The target is a DUF3791 domain-containing protein from Eubacteriales, possibly just one domain of it. Its site is largely helical, with hydrophobic side chains lying among basic ones and loops offering backbone hydrogen bonds.

Target sequence: MMADENIENSNELEFVVFCIENVAAKLGVDAERVYQAFTEKSDILNGYIVPEYEVLHTKSREYIVDDLLDVIKERAVEISFSNGEVQREQSSGMTANPILLQKKYCRIIECFAKQQGLSLDAALNFFYHSEVYQLIRDGVSDMHCMSDAYLVDELEQEYNRNME

The starting design, a 92-residue minibinder: GKVEEAYQKFLNFLKELGGDEKFKKIGKLVEKIIKLFDEDDKVRIIELAMEEVLMALDVDPEQIADDVIEALAIEKGENFYNFLKSVKKKLN

Computed backbone of the complex, before any changes:
Amino acid sequence: MMADENIENSNELEFVVFCIENVAAKLGVDAERVYQAFTEKSDILNGYIVPEYEVLHTKSREYIVDDLLDVIKERAVEISFSNGEVQREQSSGMTANPILLQKKYCRIIECFAKQQGLSLDAALNFFYHSEVYQLIRDGVSDMHCMSDAYLVDELEQEYNRNME
Amino acid sequence: GKVEEAYQKFLNFLKELGGDEKFKKIGKLVEKIIKLFDEDDKVRIIELAMEEVLMALDVDPEQIADDVIEALAIEKGENFYNFLKSVKKKLN
Repeated sequence: MMADENIENSNELEFVVFCIENVAAKLGVDAERVYQAFTEKSDILNGYIVPEYEVLHTKSREYIVDDLLDVIKERAVEISFSNGEVQREQSSGMTANPILLQKKYCRIIECFAKQQGLSLDAALNFFYHSEVYQLIRDGVSDMHCMSDAYLVDELEQEYNRNME
Repeated sequence: GKVEEAYQKFLNFLKELGGDEKFKKIGKLVEKIIKLFDEDDKVRIIELAMEEVLMALDVDPEQIADDVIEALAIEKGENFYNFLKSVKKKLN
């Protein structure tokens, strides 16, 4: 029985994002649903993924995803589409490599956290609920090719609007 | 062959982005890395490098190279930390 742990560094953040995105891809659901399942409907993110980082990060993608799906099943965590949400198909013109895109997310989240004085956990939470994430994920107007600095600025503007 | 064509396309792509030292360094790093891999992996590394350059224009060349190696590792079903560490040791 491990105590909850916060995300403390870039390696743990990258691993957490990797877990979320790859479980989402395997299940065919939006990554924000998986994030919510791991943080709001359970404590899998801070109670399992982060504490088990030293062991899990040494495994293959297939092993890690299968392990997490087993944990989801054991803990009876439900992940489903919300009403009105459409299961996404890979659109024509979507060319971004998902692994490289995940690394871009992490650079953006880290920079955002540092500039706003947020923990990585808080920055990650905001990111996965943001419109900026959705635009980057979907490649809207080649948003995924914008500089990290530009996208961090966009995320900060969204954050500041929500604080008003 | 396919590798030579892919590498020449990559060099032309880097020229179109600019002639500064960052892009020359990226080209040199990719050249060193692909020498460690077989033909299919060489082509894949070059493709990944082109994608990463577009998504990480303001990122240091060494980090771009690390990202490419890690992406390749994950695609091949390898542990990305151990694979990256192994590749970097061979480059030294």

All structures and binding effects here are computed, and none has been measured.

The binder engages mainly through helices 3 and 4. From helix 3, E52 pairs with target R107 and M55 rests against target L100, L101 and H144. From helix 4, D67 and E70 pair with target R107 and K103, while A71 and I74 cover target I99.

## Round 1: R44K

The R44K mutant is classed as roughly neutral for predicted affinity. On helix 3, R44 only grazes target N97, and lysine makes no lasting contact, so there seems little at stake in this exchange. The starting sequence remains the working design.

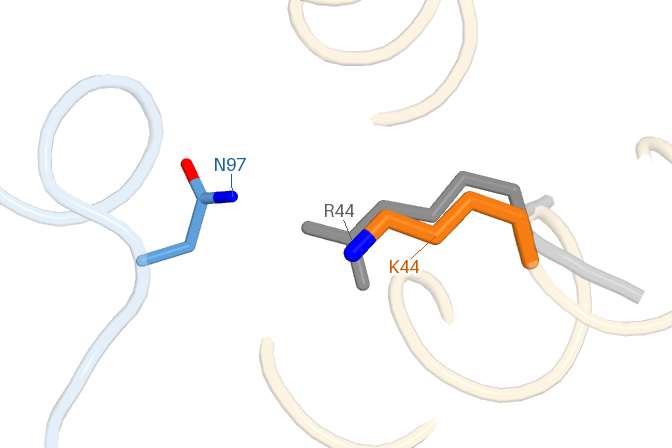
R44K near target N97, with the old side chain gray, the new one orange and target residues blue. The close-ups each come from a single predicted structure, whose polar contacts are dashed; the text counts only contacts that most of the models share.

## Round 2: E70I and E75K

The E70I/E75K variant looks like a far worse binder in the prediction. Both glutamates are on helix 4: E70 forms a salt bridge with target K103, despite lying near target E14, and E75 hydrogen-bonds to target N97. The variant cannot be placed reliably. Making this face more positive probably suits the basic site poorly, though neither replacement is isolated.

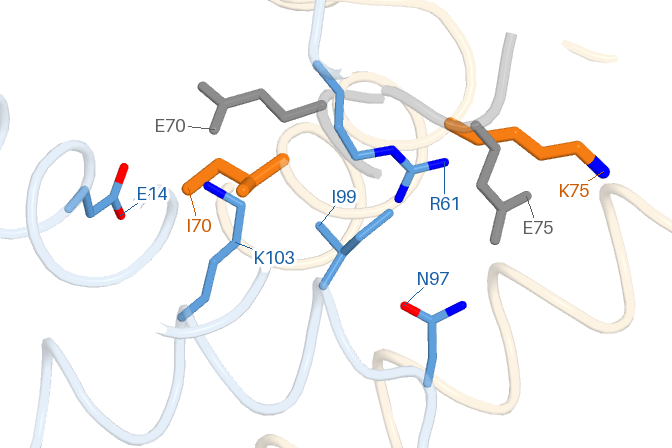
E70I and E75K laid onto the earlier pose, with target E14, R61, N97, I99 and K103.

## Round 3: R44A and E75A

Introducing R44A and E75A sharply lowers predicted affinity. No convincing binding mode remains. Alanine cannot make E75's hydrogen bond to target N97, whereas R44 has little contact to lose. With the previous round, this casts suspicion on position 75 without proving it responsible.

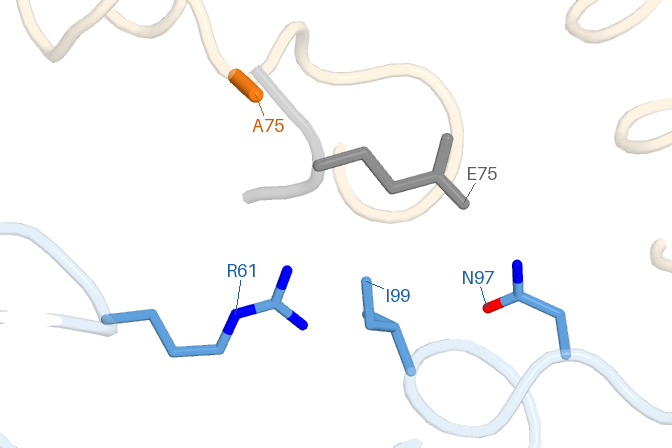
E75A laid onto the earlier pose, with target R61, N97 and I99.

## Round 4: I74K

The I74K mutant is predicted to be strongly affinity-reducing. From helix 4, I74 nestles against target F18, R61 and I99. Lysine would bring a positive charge into a largely hydrophobic patch beside an arginine, which plausibly explains why the variant finds no dependable pose.

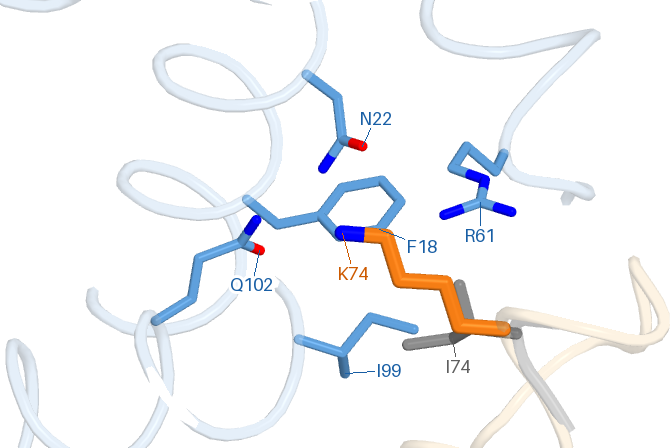
I74K laid onto the earlier pose, with target F18, N22, R61, I99 and Q102.

## Round 5: S86E

The S86E variant is modelled as a far better binder. Neither residue at this helix 5 position holds a contact with the target. Elsewhere, binder E51 gains contact with target L100, and binder N79 with target K59. The effect may be indirect, through helix stability or overall charge, but the contacts do not explain its size. S86E enters the working design.

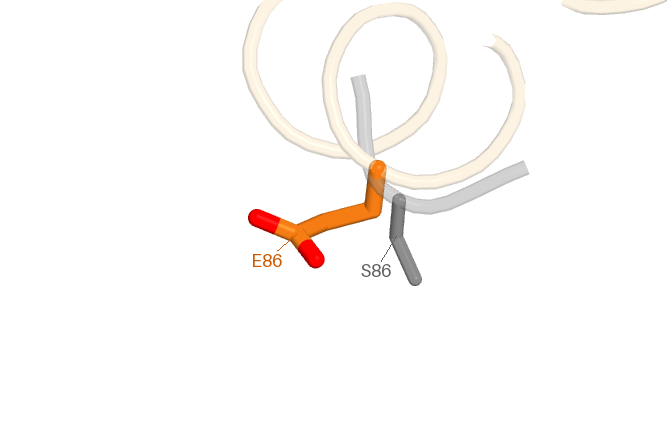
S86E, with no target residue close enough to be drawn.

## Round 6: E51Q and I74V

Introducing E51Q and I74V raises predicted affinity. On helix 3, Q51 keeps the hydrogen bond to the backbone of target N97 and adds contact with target M94. The smaller V74 still meets target R61 and I99 but loses F18. Binder D58 also loses its contacts with target S147 and D148, including a like-charge approach. The credit cannot be divided, and both replacements are carried forward.

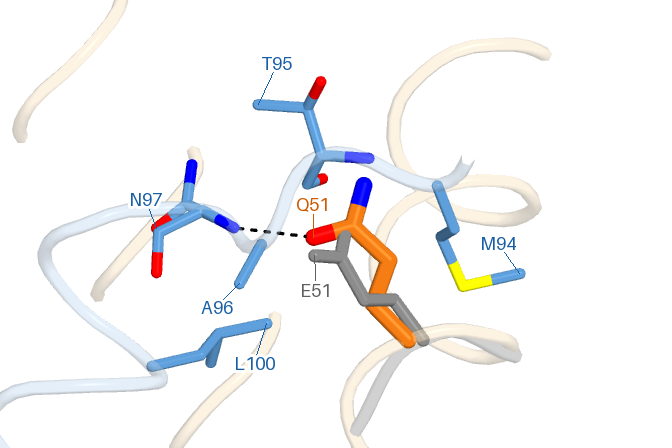
E51Q with target M94, T95, A96, N97 and L100.

## Round 7: Q51M and V68R

The prediction classes Q51M with V68R as strongly affinity-reducing. Methionine cannot reproduce Q51's hydrogen bond to the target N97 backbone. On helix 4, V68 just brushes target L100, and arginine would put bulk and charge beside that leucine. Either could explain why the complex becomes uncertain.

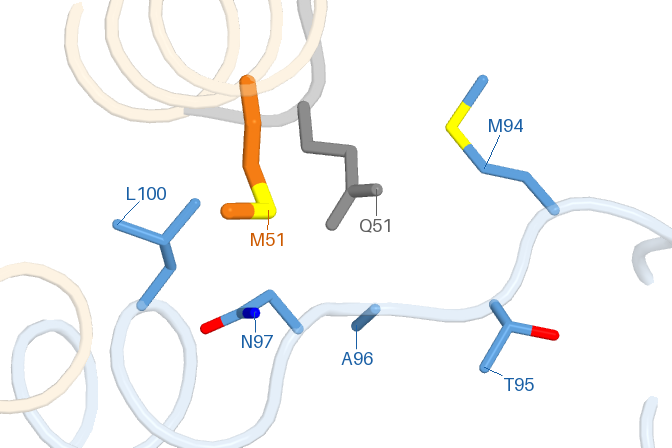
Q51M laid onto the earlier pose, with target M94, A96, N97 and L100.

## Round 8: M55S

The M55S variant looks like a far weaker binder in the model. M55 lies against target A96, L100 and H144, while its backbone hydrogen-bonds to target K104 and R107. Serine is probably too small and polar to fill that space, and the variant has no well-defined placement.

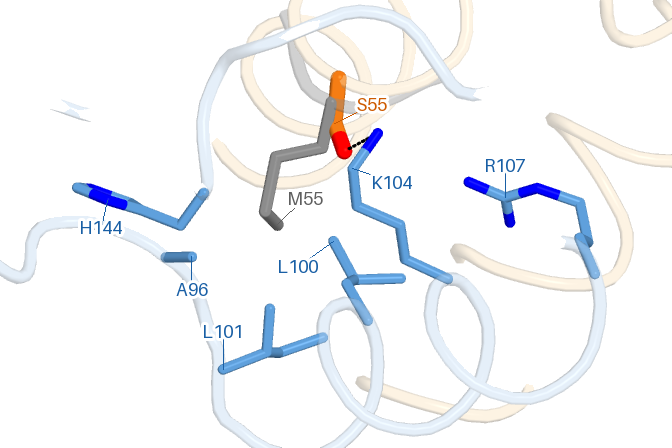
M55S with target A96, L100, L101, K104, R107 and H144.

## Round 9: Q51S and V74E

Introducing Q51S and V74E lowers computed affinity. S51 loses both target M94 and the hydrogen bond to target N97. E74 gains a salt bridge and a backbone hydrogen bond with target R61, but binder A71 loses target I99. The new bonds apparently do not repay the lost contacts or the cost of placing a carboxylate against hydrophobic surface.

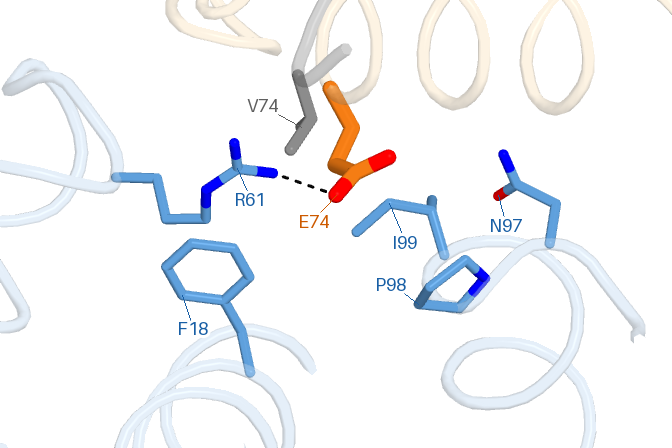
V74E with target F18, R61, N97, P98 and I99.

## Round 10: F80D and Y81H

The F80D/Y81H mutant is predicted to be affinity-enhancing. On helix 5, F80 leans on target F18 and Y81 on target H57. Afterwards D80 has no persistent contact, and H81 only skims target E14 and H57. Binder D67 also switches its salt bridge from target K103 to R107. These contacts offer no clear reason for the gain. Both replacements join the working design.

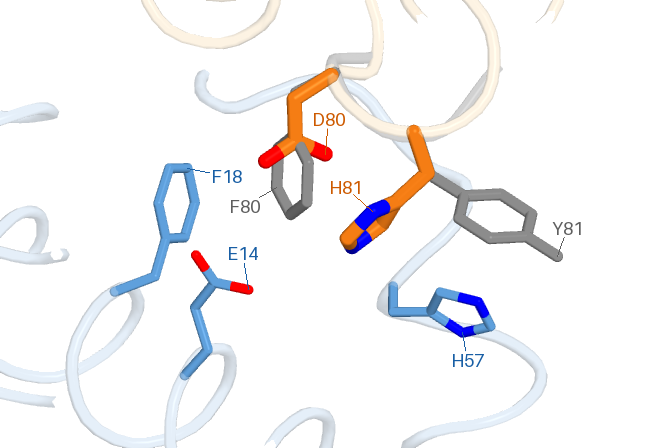
F80D and Y81H with target E14, F18 and H57.

## Round 11: R44K and L48Y

The R44K/L48Y variant is modelled as about as good a binder as the working design. On helix 3, Y48 rests on target N97 as leucine does, and K44 stays clear of the target. Binder E75 loses its hydrogen bond to target N97, suggesting that this bond is dispensable here. Neither replacement is kept.

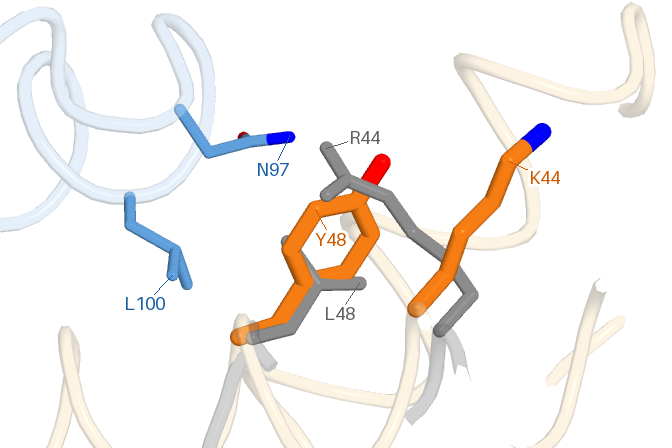
L48Y and R44K with target N97 and L100.

## Round 12: E52Y

Introducing E52Y greatly lowers expected affinity. Tyrosine preserves the contact with target L100, but the salt bridge to target R107 becomes a hydrogen bond. With no other contacts changing, the likely lesson is that this arginine needs a charged partner at binder position 52.

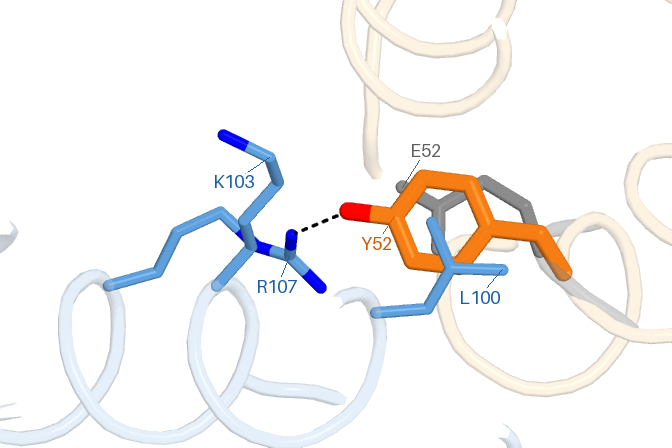
E52Y with target L100, K103 and R107.

## Round 13: L54M and M55N

The L54M/M55N mutant is computed to be strongly affinity-reducing. Position 54, on helix 3, remains in glancing contact with target C145. N55 keeps the backbone hydrogen bonds to target K104 and R107 but gives up the packing against A96, L100 and H144. As with serine, the missing hydrophobic side chain is the likeliest cause, though L54M may contribute.

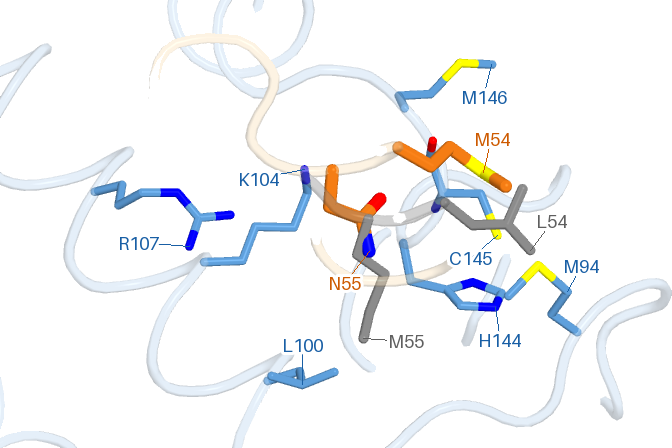
M55N and L54M with target L100, K104, R107, H144 and C145.

## Round 14: V74Y

The V74Y variant looks like a worse binder in the prediction. In the current working design, V74 reaches target F18 as well as R61 and I99. Tyrosine keeps these, adds target P98 and hydrogen-bonds to target N22 and, through its backbone, R61. However, binder A71 loses target I99 and binder M55 loses target H144, so the ring may shift how the whole binder sits.

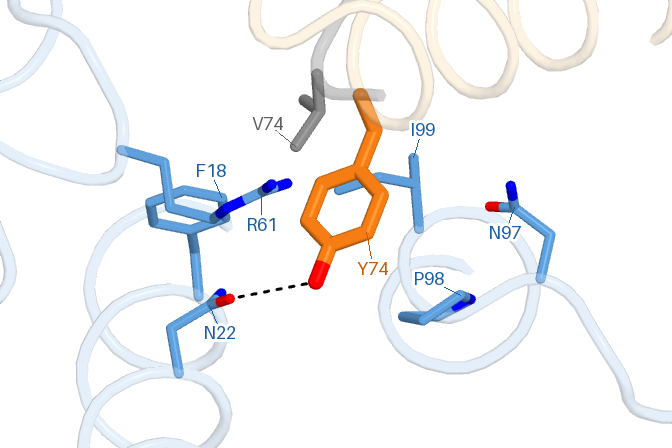
V74Y with target F18, N22, R61, N97, P98 and I99.

## Round 15: E52Y and M55L

Introducing E52Y and M55L lowers predicted affinity. Y52 again forfeits the salt bridge to target R107, while L55 retains methionine's contacts and adds packing against target L101 and K104. The drop is smaller than with E52Y alone, suggesting that leucine partly compensates, though it is untested by itself.

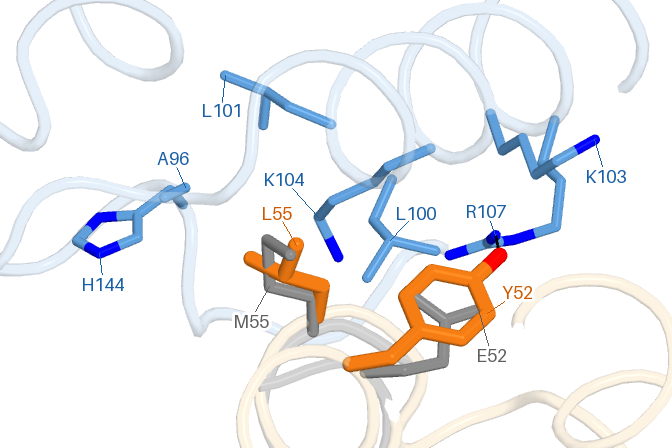
M55L and E52Y with target A96, L100, L101, K104, R107 and H144.

## Round 16: L54S and D58Y

The model classes L54S with D58Y as strongly affinity-reducing. L54 touches target C145 only lightly, as the loop residue D58 does target S147, D148 and A149, yet the variant cannot be positioned with confidence. Such slight contacts do not account for the loss.

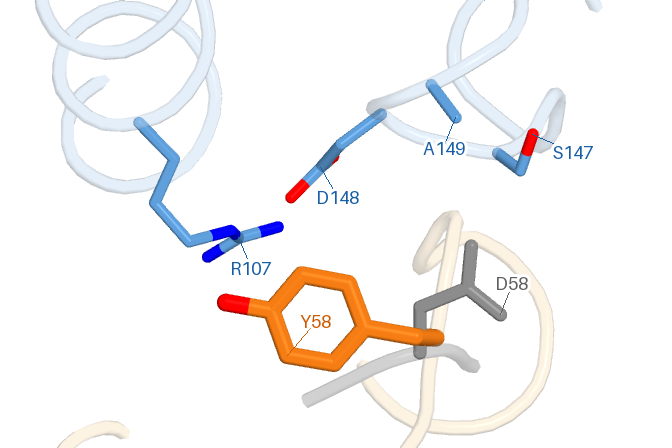
D58Y laid onto the earlier pose, with target R107, S147, D148 and A149.

## Round 17: L48Y and L54V

The L48Y/L54V variant is predicted to be a far worse binder. Y48 stays against target N97 and V54 settles onto target C145, but binder M55 loses target H144, and binder E75 and N79 lose hydrogen bonds to target N97 and T58. Since L48Y is tolerated in round 11, suspicion falls on valine, whose branching near the backbone may disturb helix 3.

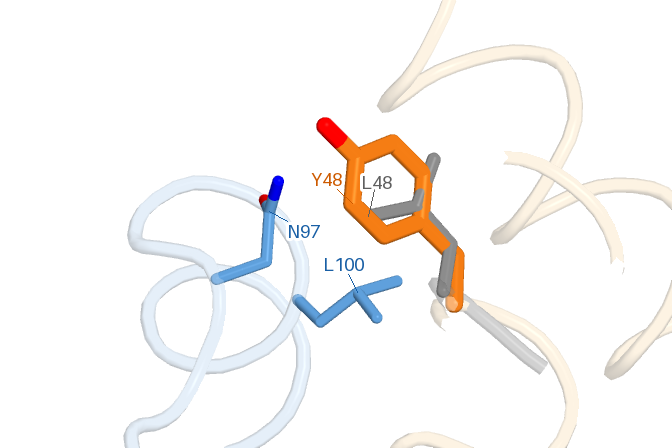
L48Y with target N97 and L100.

## The final design

The best design is the one from round 10. It carries E51Q, I74V, F80D, Y81H and S86E, has a confidently modelled interface, and is predicted to bind far better than the start.

Final sequence: GKVEEAYQKFLNFLKELGGDEKFKKIGKLVEKIIKLFDEDDKVRIIELAMQEVLMALDVDPEQIADDVIEALAVEKGENDHNFLKEVKKKLN

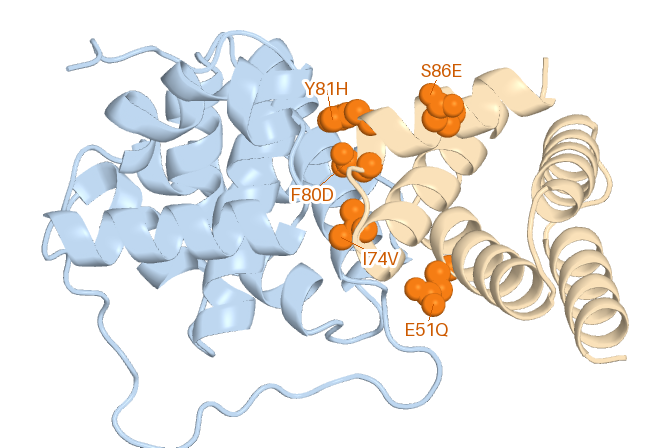
The final complex, with the target pale blue, the binder pale orange and side chains that differ from the start as orange spheres.

## What this target wants

The predictions favor a hydrophobic center flanked by acids. Binder position 55 needs a substantial nonpolar side chain, methionine or perhaps leucine, against target A96, L100 and H144. Binder A71 covers target I99 and L100, and position 74 suits a compact aliphatic residue, valine or isoleucine. Beside them, binder E52 should keep its charge for target R107, with binder D67 and E70 supplying further salt bridges to target R107 and K103.

Around the edge, the favored design uses Q51 and E75 to hydrogen-bond with target N97, and N79 to hold the backbone of target H57, T58 and K59. On helix 5, the predictions prefer E86 and the D80/H81 pair, despite little direct contact.

They disfavor small polar residues at binder position 55, charge or a large ring at 74, and tyrosine at 52. Binder L54 and E75 are safest left alone, although the evidence for both comes from paired replacements. Extra contacts at one position are no assurance of higher predicted affinity when they cost packing elsewhere.